# Redesigning a nanobody against a single-strand DNA-binding protein

The target is the single-strand DNA-binding protein from Spiroplasma.

Target sequence: MNNVTIIGQIEGAPQLIYSSKDGNKKLYKFVLRVPRWSKAKENTVVNDYINVKIWNSVLGDEDDYFDQAYIAIEGRLVSFGITDSQNYGNELVANKIMQLN

Starting nanobody (both chains are numbered sequentially): QVQLVESGGGLVQPGGSLRLSCAASGFDFERYNMNWYRQVPGQGLEWVTSIGRRGYINYADSVKGRFTVSRDNPKSTVSLQMNSLKPEDTGVYYCMARKGIFSSEKHWGQGTQVTVSS

This is the structural model for those sequences.
Amino acid sequence: MNNVTIIGQIEGAPQLIYSSKDGNKKLYKFVLRVPRWSKAKENTVVNDYINVKIWNSVLGDEDDYFDQAYIAIEGRLVSFGITDSQNYGNELVANKIMQLN
Amino acid sequence: QVQLVESGGGLVQPGGSLRLSCAASGFDFERYNMNWYRQVPGQGLEWVTSIGRRGYINYADSVKGRFTVSRDNPKSTVSLQMNSLKPEDTGVYYCMARKGIFSSEKHWGQGTQVTVSS
């Protein structure tokens, strides 16, 4: 079982990292900012910054996602990169997305 | 060819109201999400509100309850009703059109000055 559900805001601008020759398949990368539910030391909000990849087929109509939207993602964690040690990078690959406002 | 023109700015006392308008031309207005940003003195550009092509609306916390955005697709205009204005709302207000946050294309207006001062 590899399933993650997460809610946050897009941090910065999404980046197109792959496009097929006919333009029908596109892969986007973005960072999702997620505030932690931790005790607020010194009234400071701590955020997690989650790397997310999403195919355009999952996004649907890309034009529906306006600036500063809150989004919910259901997806899976996958490894990326080659490491020479016990440490692998992880990223969230989205299976579903919903704009929450 | 693409043009966004803001209007309705001015000088107003604290607690007053202004209505900004943004007239769009040169593109298919109905396919675009519309945005208001403001340049506050001493700070960078600050997002104020967005109104999506499907009618979803979001406001910055600092303006929620005081500002109301609307769009009129037949007239290719977006409006910002600003009530209960504060000195902190002073700045140059820009209208911006883009298809969405995943699109790199942005169209900006020239801005309209809003000054809230006694």
């Amino acid at each position: 079982m590899n399933n993650v559900t997460i809610i946050g805001q897009i941090e910065g601008a999404p980046q197109l990292i792959y496009s097929s020759k006919d333009g029908n398949k596109k892969l986007y990368k973005f960072v999702l900012r997620v505030p932690r539910w931790s005790k607020a030391k010194e009234n400071t909000v701590v955020n997690d910054y989650i790397n997310v990849k999403i195919w355009n087929s999952v996004l649907g109509d890309e034009d529906d996602y306006f600036d500063q939207a809150y989004i919910a993602i259901e997806g899976r964690l996958v490894s990326f990169g080659i490491t020479d040690s016990q440490n692998y990078g992880n990223e969230l690959v989205a299976n579903k997305i919903m704009q929450l406002n | 060819q693409v043009q966004l023109v803001e209007s309705g700015g001015g000088l107003v006392q604290p607690g007053g109201s202004l209505r900004l308008s943004c007239a769009a031309s040169g593109f298919d207005f109905e396919r675009y999400n519309m945005n208001w940003y403001r340049q506050v003195p001493g700070q960078g550009l600050e997002w104020v509100t967005s109104i999506g092509r499907r009618g979803y609306i979001n406001y910055a916390d600092s303006v929620k309850g005081r500002f109301t955005v609307s769009r009129d697709n037949p007239k290719s205009t977006v409006s910002l009703q600003m009530n209960s204005l504060k000195p902190e709302d002073t700045g140059v207000y820009y209208c911006m059109a883009r298809k969405g946050i995943f699109s790199s294309e942005k169209h900006w207006g020239q801005g309209t000055q809003v000054t809230v001062s006694s």

All structures and shifts in binding here are predictions, not measurements.

## Step 1: Arg98→His

Q: The binder's Arg98, in CDR3, forms a salt bridge with target Asp67. What does histidine do there?

A: The design ranks worse, and no reliable bound structure emerges. Histidine is shorter and mostly uncharged, so it probably cannot keep the bridge.

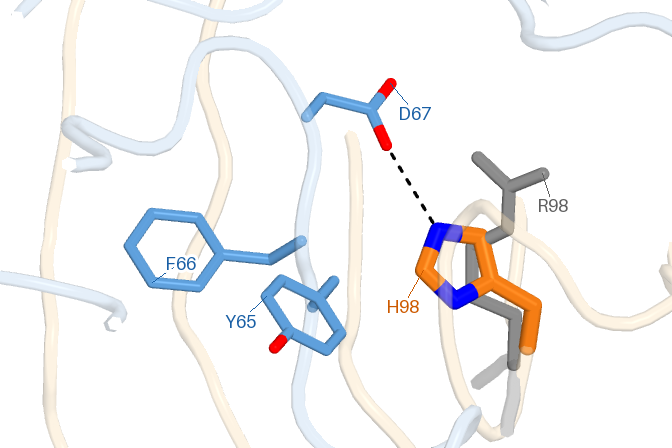
Arg98→His, with the old side chain gray, the new one orange, and target Tyr65, Phe66 and Asp67 blue. Only one of the repeated predictions is pictured each time, with dashes for its possible hydrogen bonds; the text follows the consensus of the predictions, so the two can differ.

## Step 2: Gly100→Ala

Q: CDR3's Gly100 grazes target Glu62, Asp63 and Tyr65. What follows from adding a methyl group?

A: It gives a poorer predicted binder, with uncertain placement. The loop may need glycine's small size or backbone freedom.

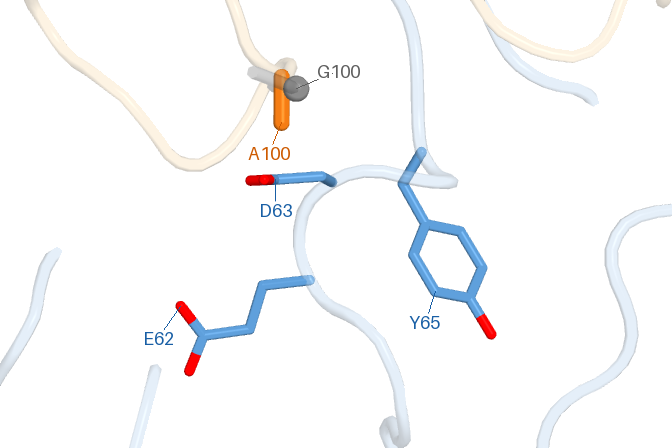
Gly100→Ala beside target Glu62, Asp63 and Tyr65.

## Step 3: Arg53→Lys and Arg54→His

Q: Both CDR2 arginines pair with target Asp64, and Arg53 also bridges to Asp61 and touches Asp63. How do lysine and histidine compare?

A: The ranking hardly moves, so the parent sequence stays. Lys53 keeps the Asp64 bridge and hydrogen-bonds to Asp63's backbone, while His54 only brushes Asp64. One positive charge here may suffice.

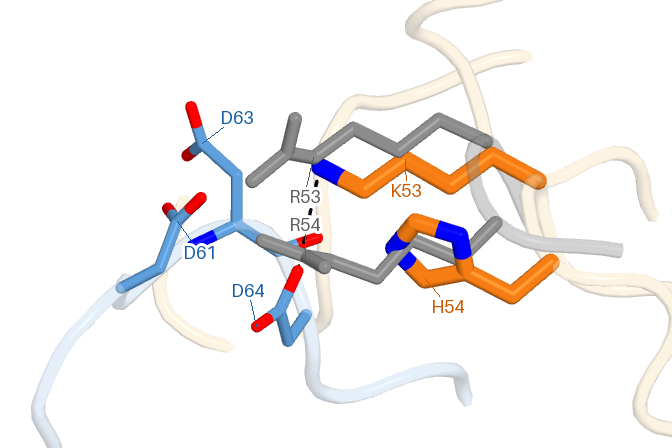
Arg53→Lys and Arg54→His with target Asp61, Asp63 and Asp64.

## Step 4: Arg53→His and Phe102→Tyr

Q: Binder Arg53 faces those aspartates, while CDR3's Phe102 nestles among target Ile10, Pro14, Tyr28, Phe30, Leu59 and Tyr65. What if both change?

A: The variant is expected to be a weaker binder. Its structure is uncertain, and either the lost charge or a hydroxyl in a greasy pocket could be responsible.

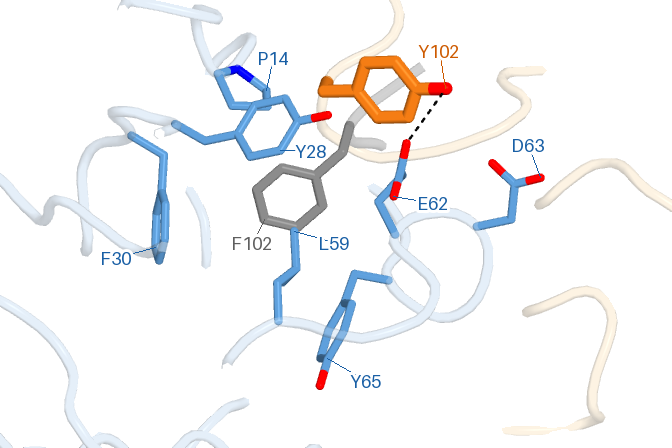
Phe102→Tyr among target Pro14, Tyr28, Phe30, Leu59 and Tyr65.

## Step 5: Ile101→Val

Q: CDR3's Ile101 lies against target Ile10, Pro14, Tyr65 and Asp67, sharing a backbone hydrogen bond with Tyr65. What does trimming one carbon do?

A: This ranks better and becomes the parent sequence. Val101 keeps those contacts and adds target Phe66, while binder Tyr56 reaches target Gln99. The smaller branched side chain may seat the loop more comfortably.

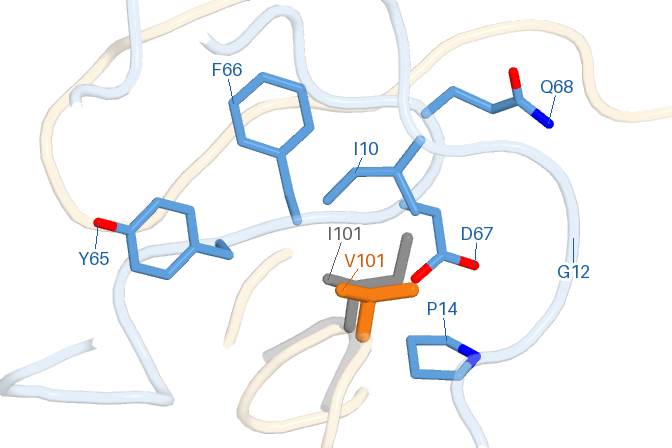
Ile101→Val with target Ile10, Pro14, Tyr65, Phe66 and Asp67.

## Step 6: Arg31→Lys and Val101→Leu

Q: CDR1's Arg31 skims target Asp63, and binder Val101 sits against the Ile10 and Pro14 patch. How does this pair of changes fare?

A: It yields a far poorer predicted binder, with no dependable structure. Leucine may fit the patch badly, though the two effects cannot be separated.

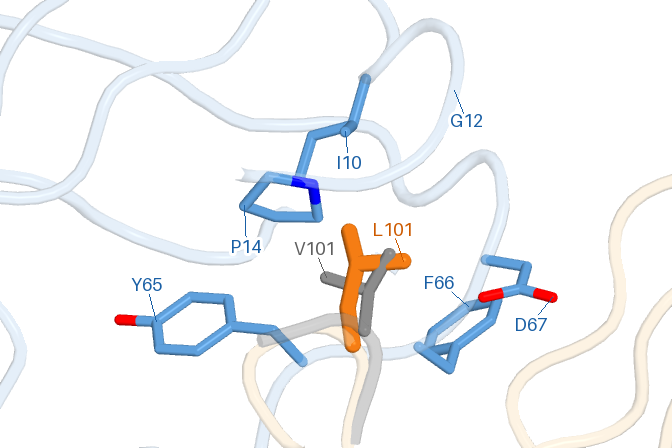
Val101→Leu near target Ile10, Pro14 and Tyr65.

## Step 7: Arg53→Asn

Q: Binder Arg53 engages target Asp61, Asp63 and Asp64. What happens with a neutral amide?

A: The design ranks worse, and its contacts are unresolved. Since lysine is tolerated in step 3, a long, positive side chain seems to matter.

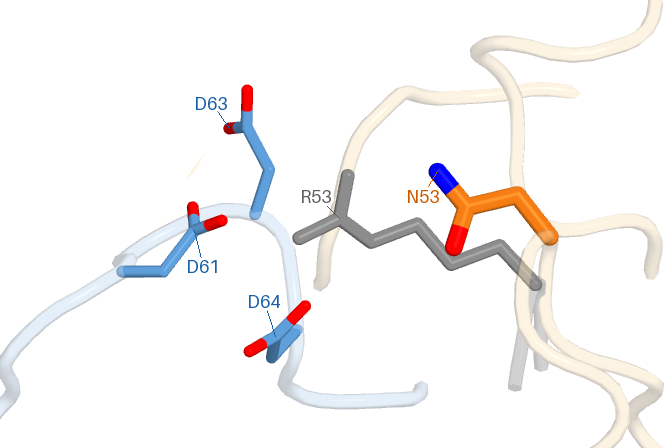
Arg53→Asn facing target Asp61, Asp63 and Asp64.

## Step 8: Gly52→Arg and Val101→Ala

Q: CDR2's Gly52 makes glancing contact with target Phe66, and binder Val101 covers the nonpolar patch. What if one grows and the other shrinks?

A: The result is expected to be a much weaker binder. No trustworthy structure shows why, but arginine may crowd Phe66 while alanine leaves a gap.

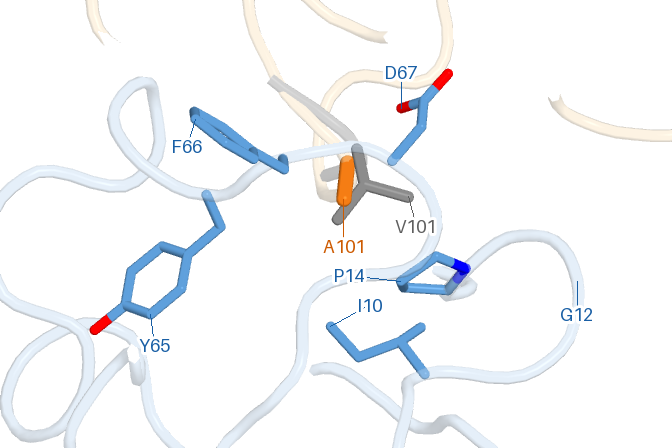
Val101→Ala beside target Ile10, Pro14 and Phe66.

## Step 9: Val101→Ala

Q: Binder Val101 touches target Ile10, Pro14, Tyr65, Phe66 and Asp67. What does alanine do alone?

A: It ranks worse. Ala101 keeps the backbone hydrogen bond but loses packing against Tyr65 and Asp67, so it is probably too small. The steeper drop in step 8 suggests that Arg52 carries its own cost.

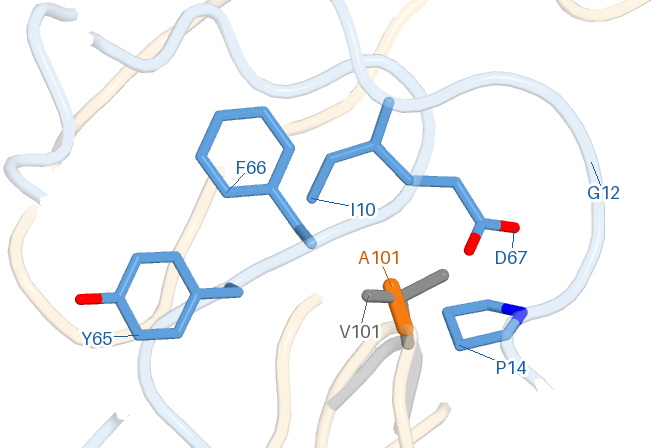
Val101→Ala with target Ile10, Pro14, Tyr65 and Asp67.

## Step 10: Tyr56→Gly and Lys99→Arg

Q: CDR2's Tyr56 rests on target Phe66 and Gln99, and CDR3's Lys99 on target Asp63. What comes of replacing both?

A: A far better predicted binder results and becomes the parent sequence. Arg99 adds a salt bridge to Asp63, while Gly56 only skirts target Phe66 and Asn101. The bridge, the removal of a bulky ring, or both may explain the gain.

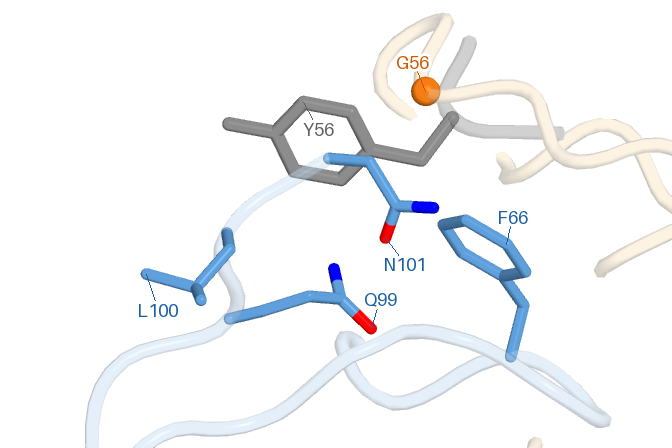
Tyr56→Gly near target Phe66, Gln99, Leu100 and Asn101.

## Step 11: Arg54→Lys and Asn58→Val

Q: In CDR2, Arg54 pairs with target Asp64, while Asn58 hydrogen-bonds to target Gln68's backbone and touches Tyr70. How do lysine and valine fare?

A: The design ranks better, and both changes carry forward. Lys54 keeps the bridge, and Val58 lies against Phe66, Gln68 and Tyr70, whose aromatic rings plausibly suit a nonpolar neighbor. Binder Arg31 also gains bridges to target Asp61 and Asp63, so the credit is hard to assign.

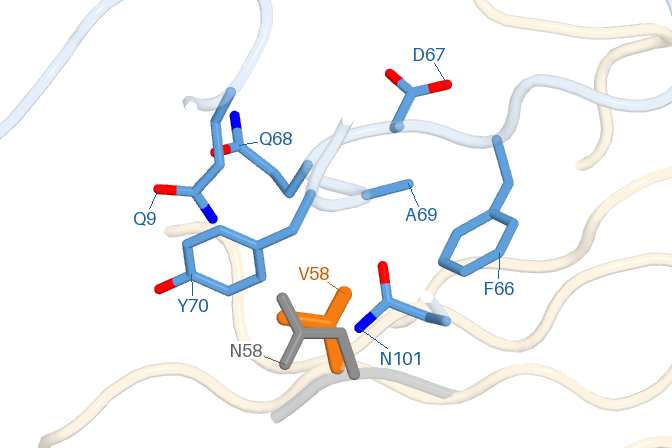
Asn58→Val among target Phe66, Gln68 and Tyr70.

## Step 12: Val58→Gly and Phe102→Tyr

Q: Binder Val58 covers that aromatic surface, and Phe102 occupies the hydrophobic pocket. What do glycine and tyrosine bring?

A: Together they rank far worse. Gly58 gives up Gln68 and Tyr70, while Tyr102 loses target Ile10 and Phe30. Poorer packing at either site could be the cause.

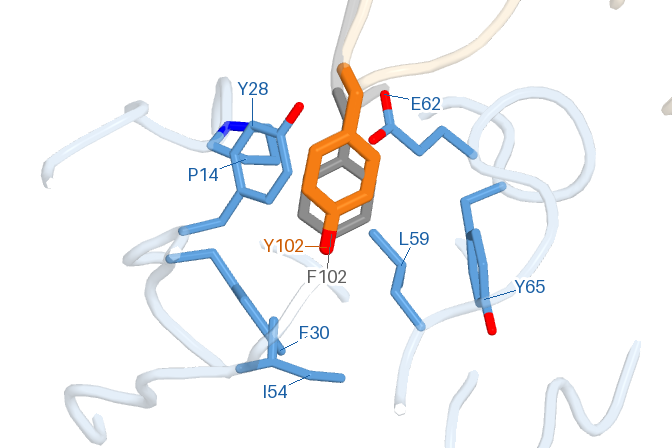
Phe102→Tyr with target Pro14, Tyr28, Phe30, Leu59 and Tyr65.

## Step 13: Gly56→Tyr and Arg99→Ile

Q: Binder Gly56 scarcely meets target Phe66 and Asn101, and Arg99 bridges to target Asp63. What if tyrosine returns alongside an isoleucine?

A: This is expected to be a much weaker binder. Tyr56 contacts target Phe66, Gln99, Leu100 and Asn101, but Ile99 touches Asp63 without pairing charges. The added contact apparently cannot offset the lost bridge, or is itself unfavorable.

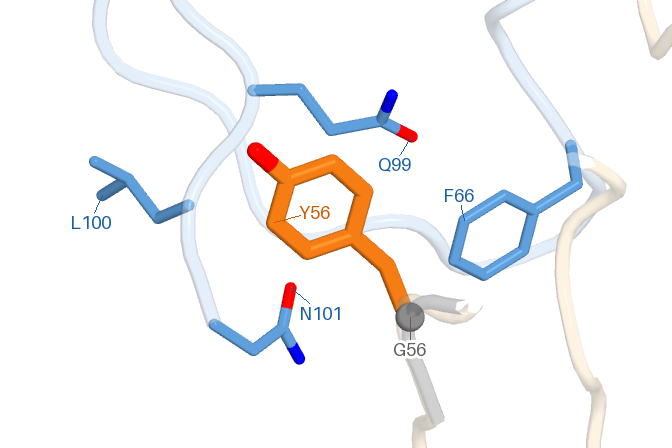
Gly56→Tyr beside target Phe66, Gln99, Leu100 and Asn101.

## Step 14: Arg31→Glu and Ile57→Tyr

Q: Binder Arg31 bridges to target Asp61 and Asp63, while CDR2's Ile57 grazes target Phe66 and Asn101. What do a reversed charge and a new ring do?

A: The design ranks about the same and is not kept. Glu31 has no lasting contact, while Tyr57 makes a backbone hydrogen bond to Asn101. Either the effects cancel or Arg31's bridges contribute little.

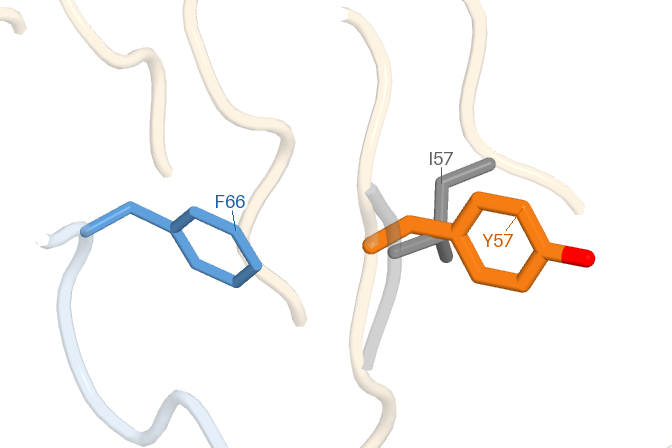
Ile57→Tyr next to target Phe66.

## Step 15: Ser50→Asn

Q: CDR2's Ser50 touches target Phe66 and hydrogen-bonds to Asp67's backbone. How does a larger polar residue compare?

A: It makes a far poorer predicted binder. Asn50 still meets Phe66 but loses the hydrogen bond, and binder Arg98 and Phe102 shed some packing. Serine's short reach probably matches a tight space.

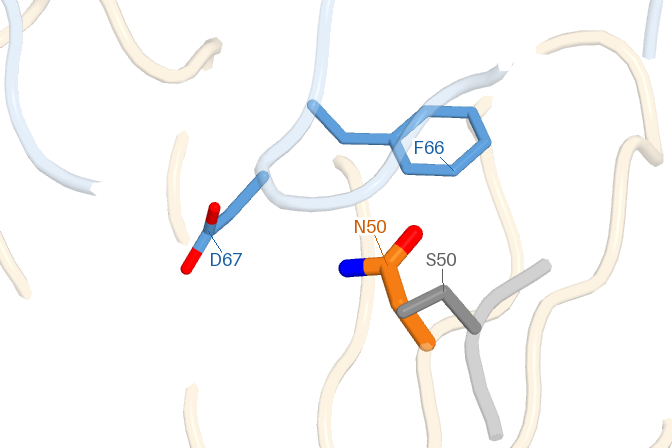
Ser50→Asn with target Phe66 and Asp67.

## Step 16: Arg31→Thr and Val101→Leu

Q: Binder Arg31 pairs with target Asp61 and Asp63, and Val101 meets target Ile10, Pro14, Tyr65 and Asp67. What about threonine and leucine?

A: The pair ranks far worse. Thr31 loses the bridges. Leu101 keeps valine's contacts, but neighboring Phe102 loses target Ile10. Given steps 6 and 14, leucine's shape is the likelier cause, though it is never tested alone.

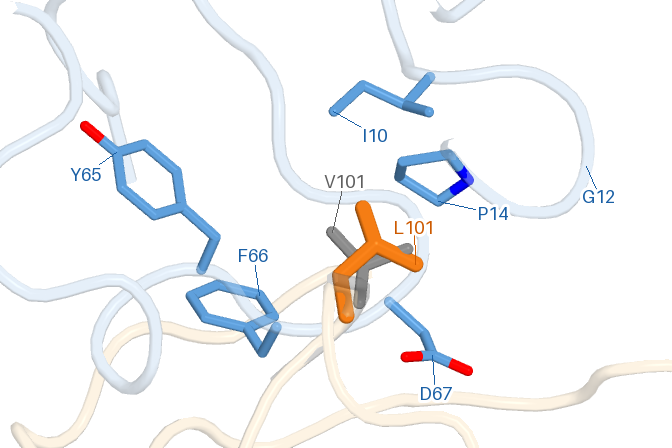
Val101→Leu against target Ile10, Pro14, Tyr65 and Asp67.

## Step 17: Arg99→Tyr

Q: Binder Arg99 lies against target Asp63 and forms a salt bridge with it. What does an aromatic ring do here?

A: The variant is expected to be a far weaker binder. Tyr99 touches Asp63 without the bridge, and binder Arg31 loses its link to target Asp61. Charge pairing at this position appears to matter more than contact alone.

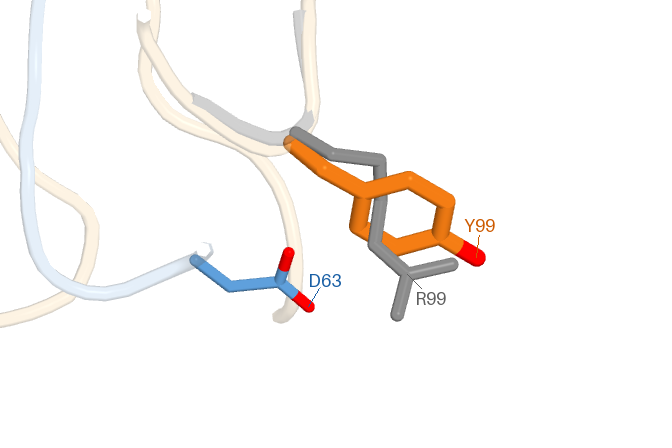
Arg99→Tyr beside target Asp63.

## The resulting design

The best design carries Arg54→Lys, Tyr56→Gly, Asn58→Val, Lys99→Arg and Ile101→Val. It ranks far better than the start, and its interface is predicted with confidence.

Final sequence: QVQLVESGGGLVQPGGSLRLSCAASGFDFERYNMNWYRQVPGQGLEWVTSIGRKGGIVYADSVKGRFTVSRDNPKSTVSLQMNSLKPEDTGVYYCMARRGVFSSEKHWGQGTQVTVSS

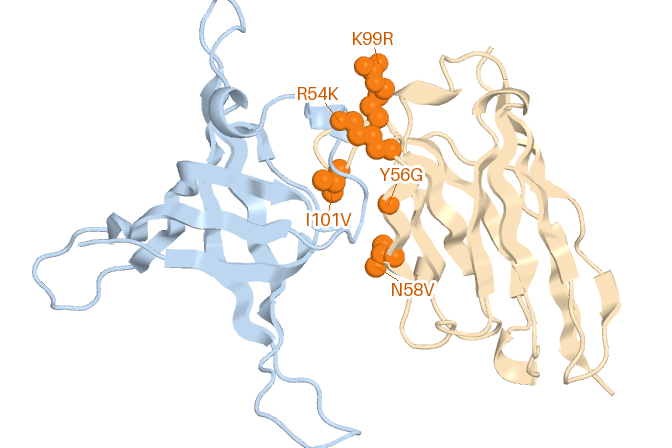
The final complex, with the target pale blue, the binder pale orange and the changed side chains as orange spheres.

## What this target wants

The predictions favor long, positive side chains facing the target's acidic Asp63, Asp64 and Asp67: arginine at binder positions 98 and 99, and arginine or lysine at 53. The charges at 31 and 54 appear more negotiable.

At the nonpolar patch around target Ile10 and Pro14, they favor a close fit. Valine ranks above both isoleucine and alanine at binder position 101, with Phe102 filling the adjacent pocket. Around target Phe66, the preferred binder has a small hydrogen-bonding Ser50, a nonpolar Val58, and glycines at 52 and 56, although only Ser50 is tested alone.

The changes to avoid in the binder are removing the charge at 53, 98 or 99, and enlarging Ser50 or Gly100. Arg52, Leu101 and Tyr102 also look unfavorable, with the caution that each appears only alongside another change.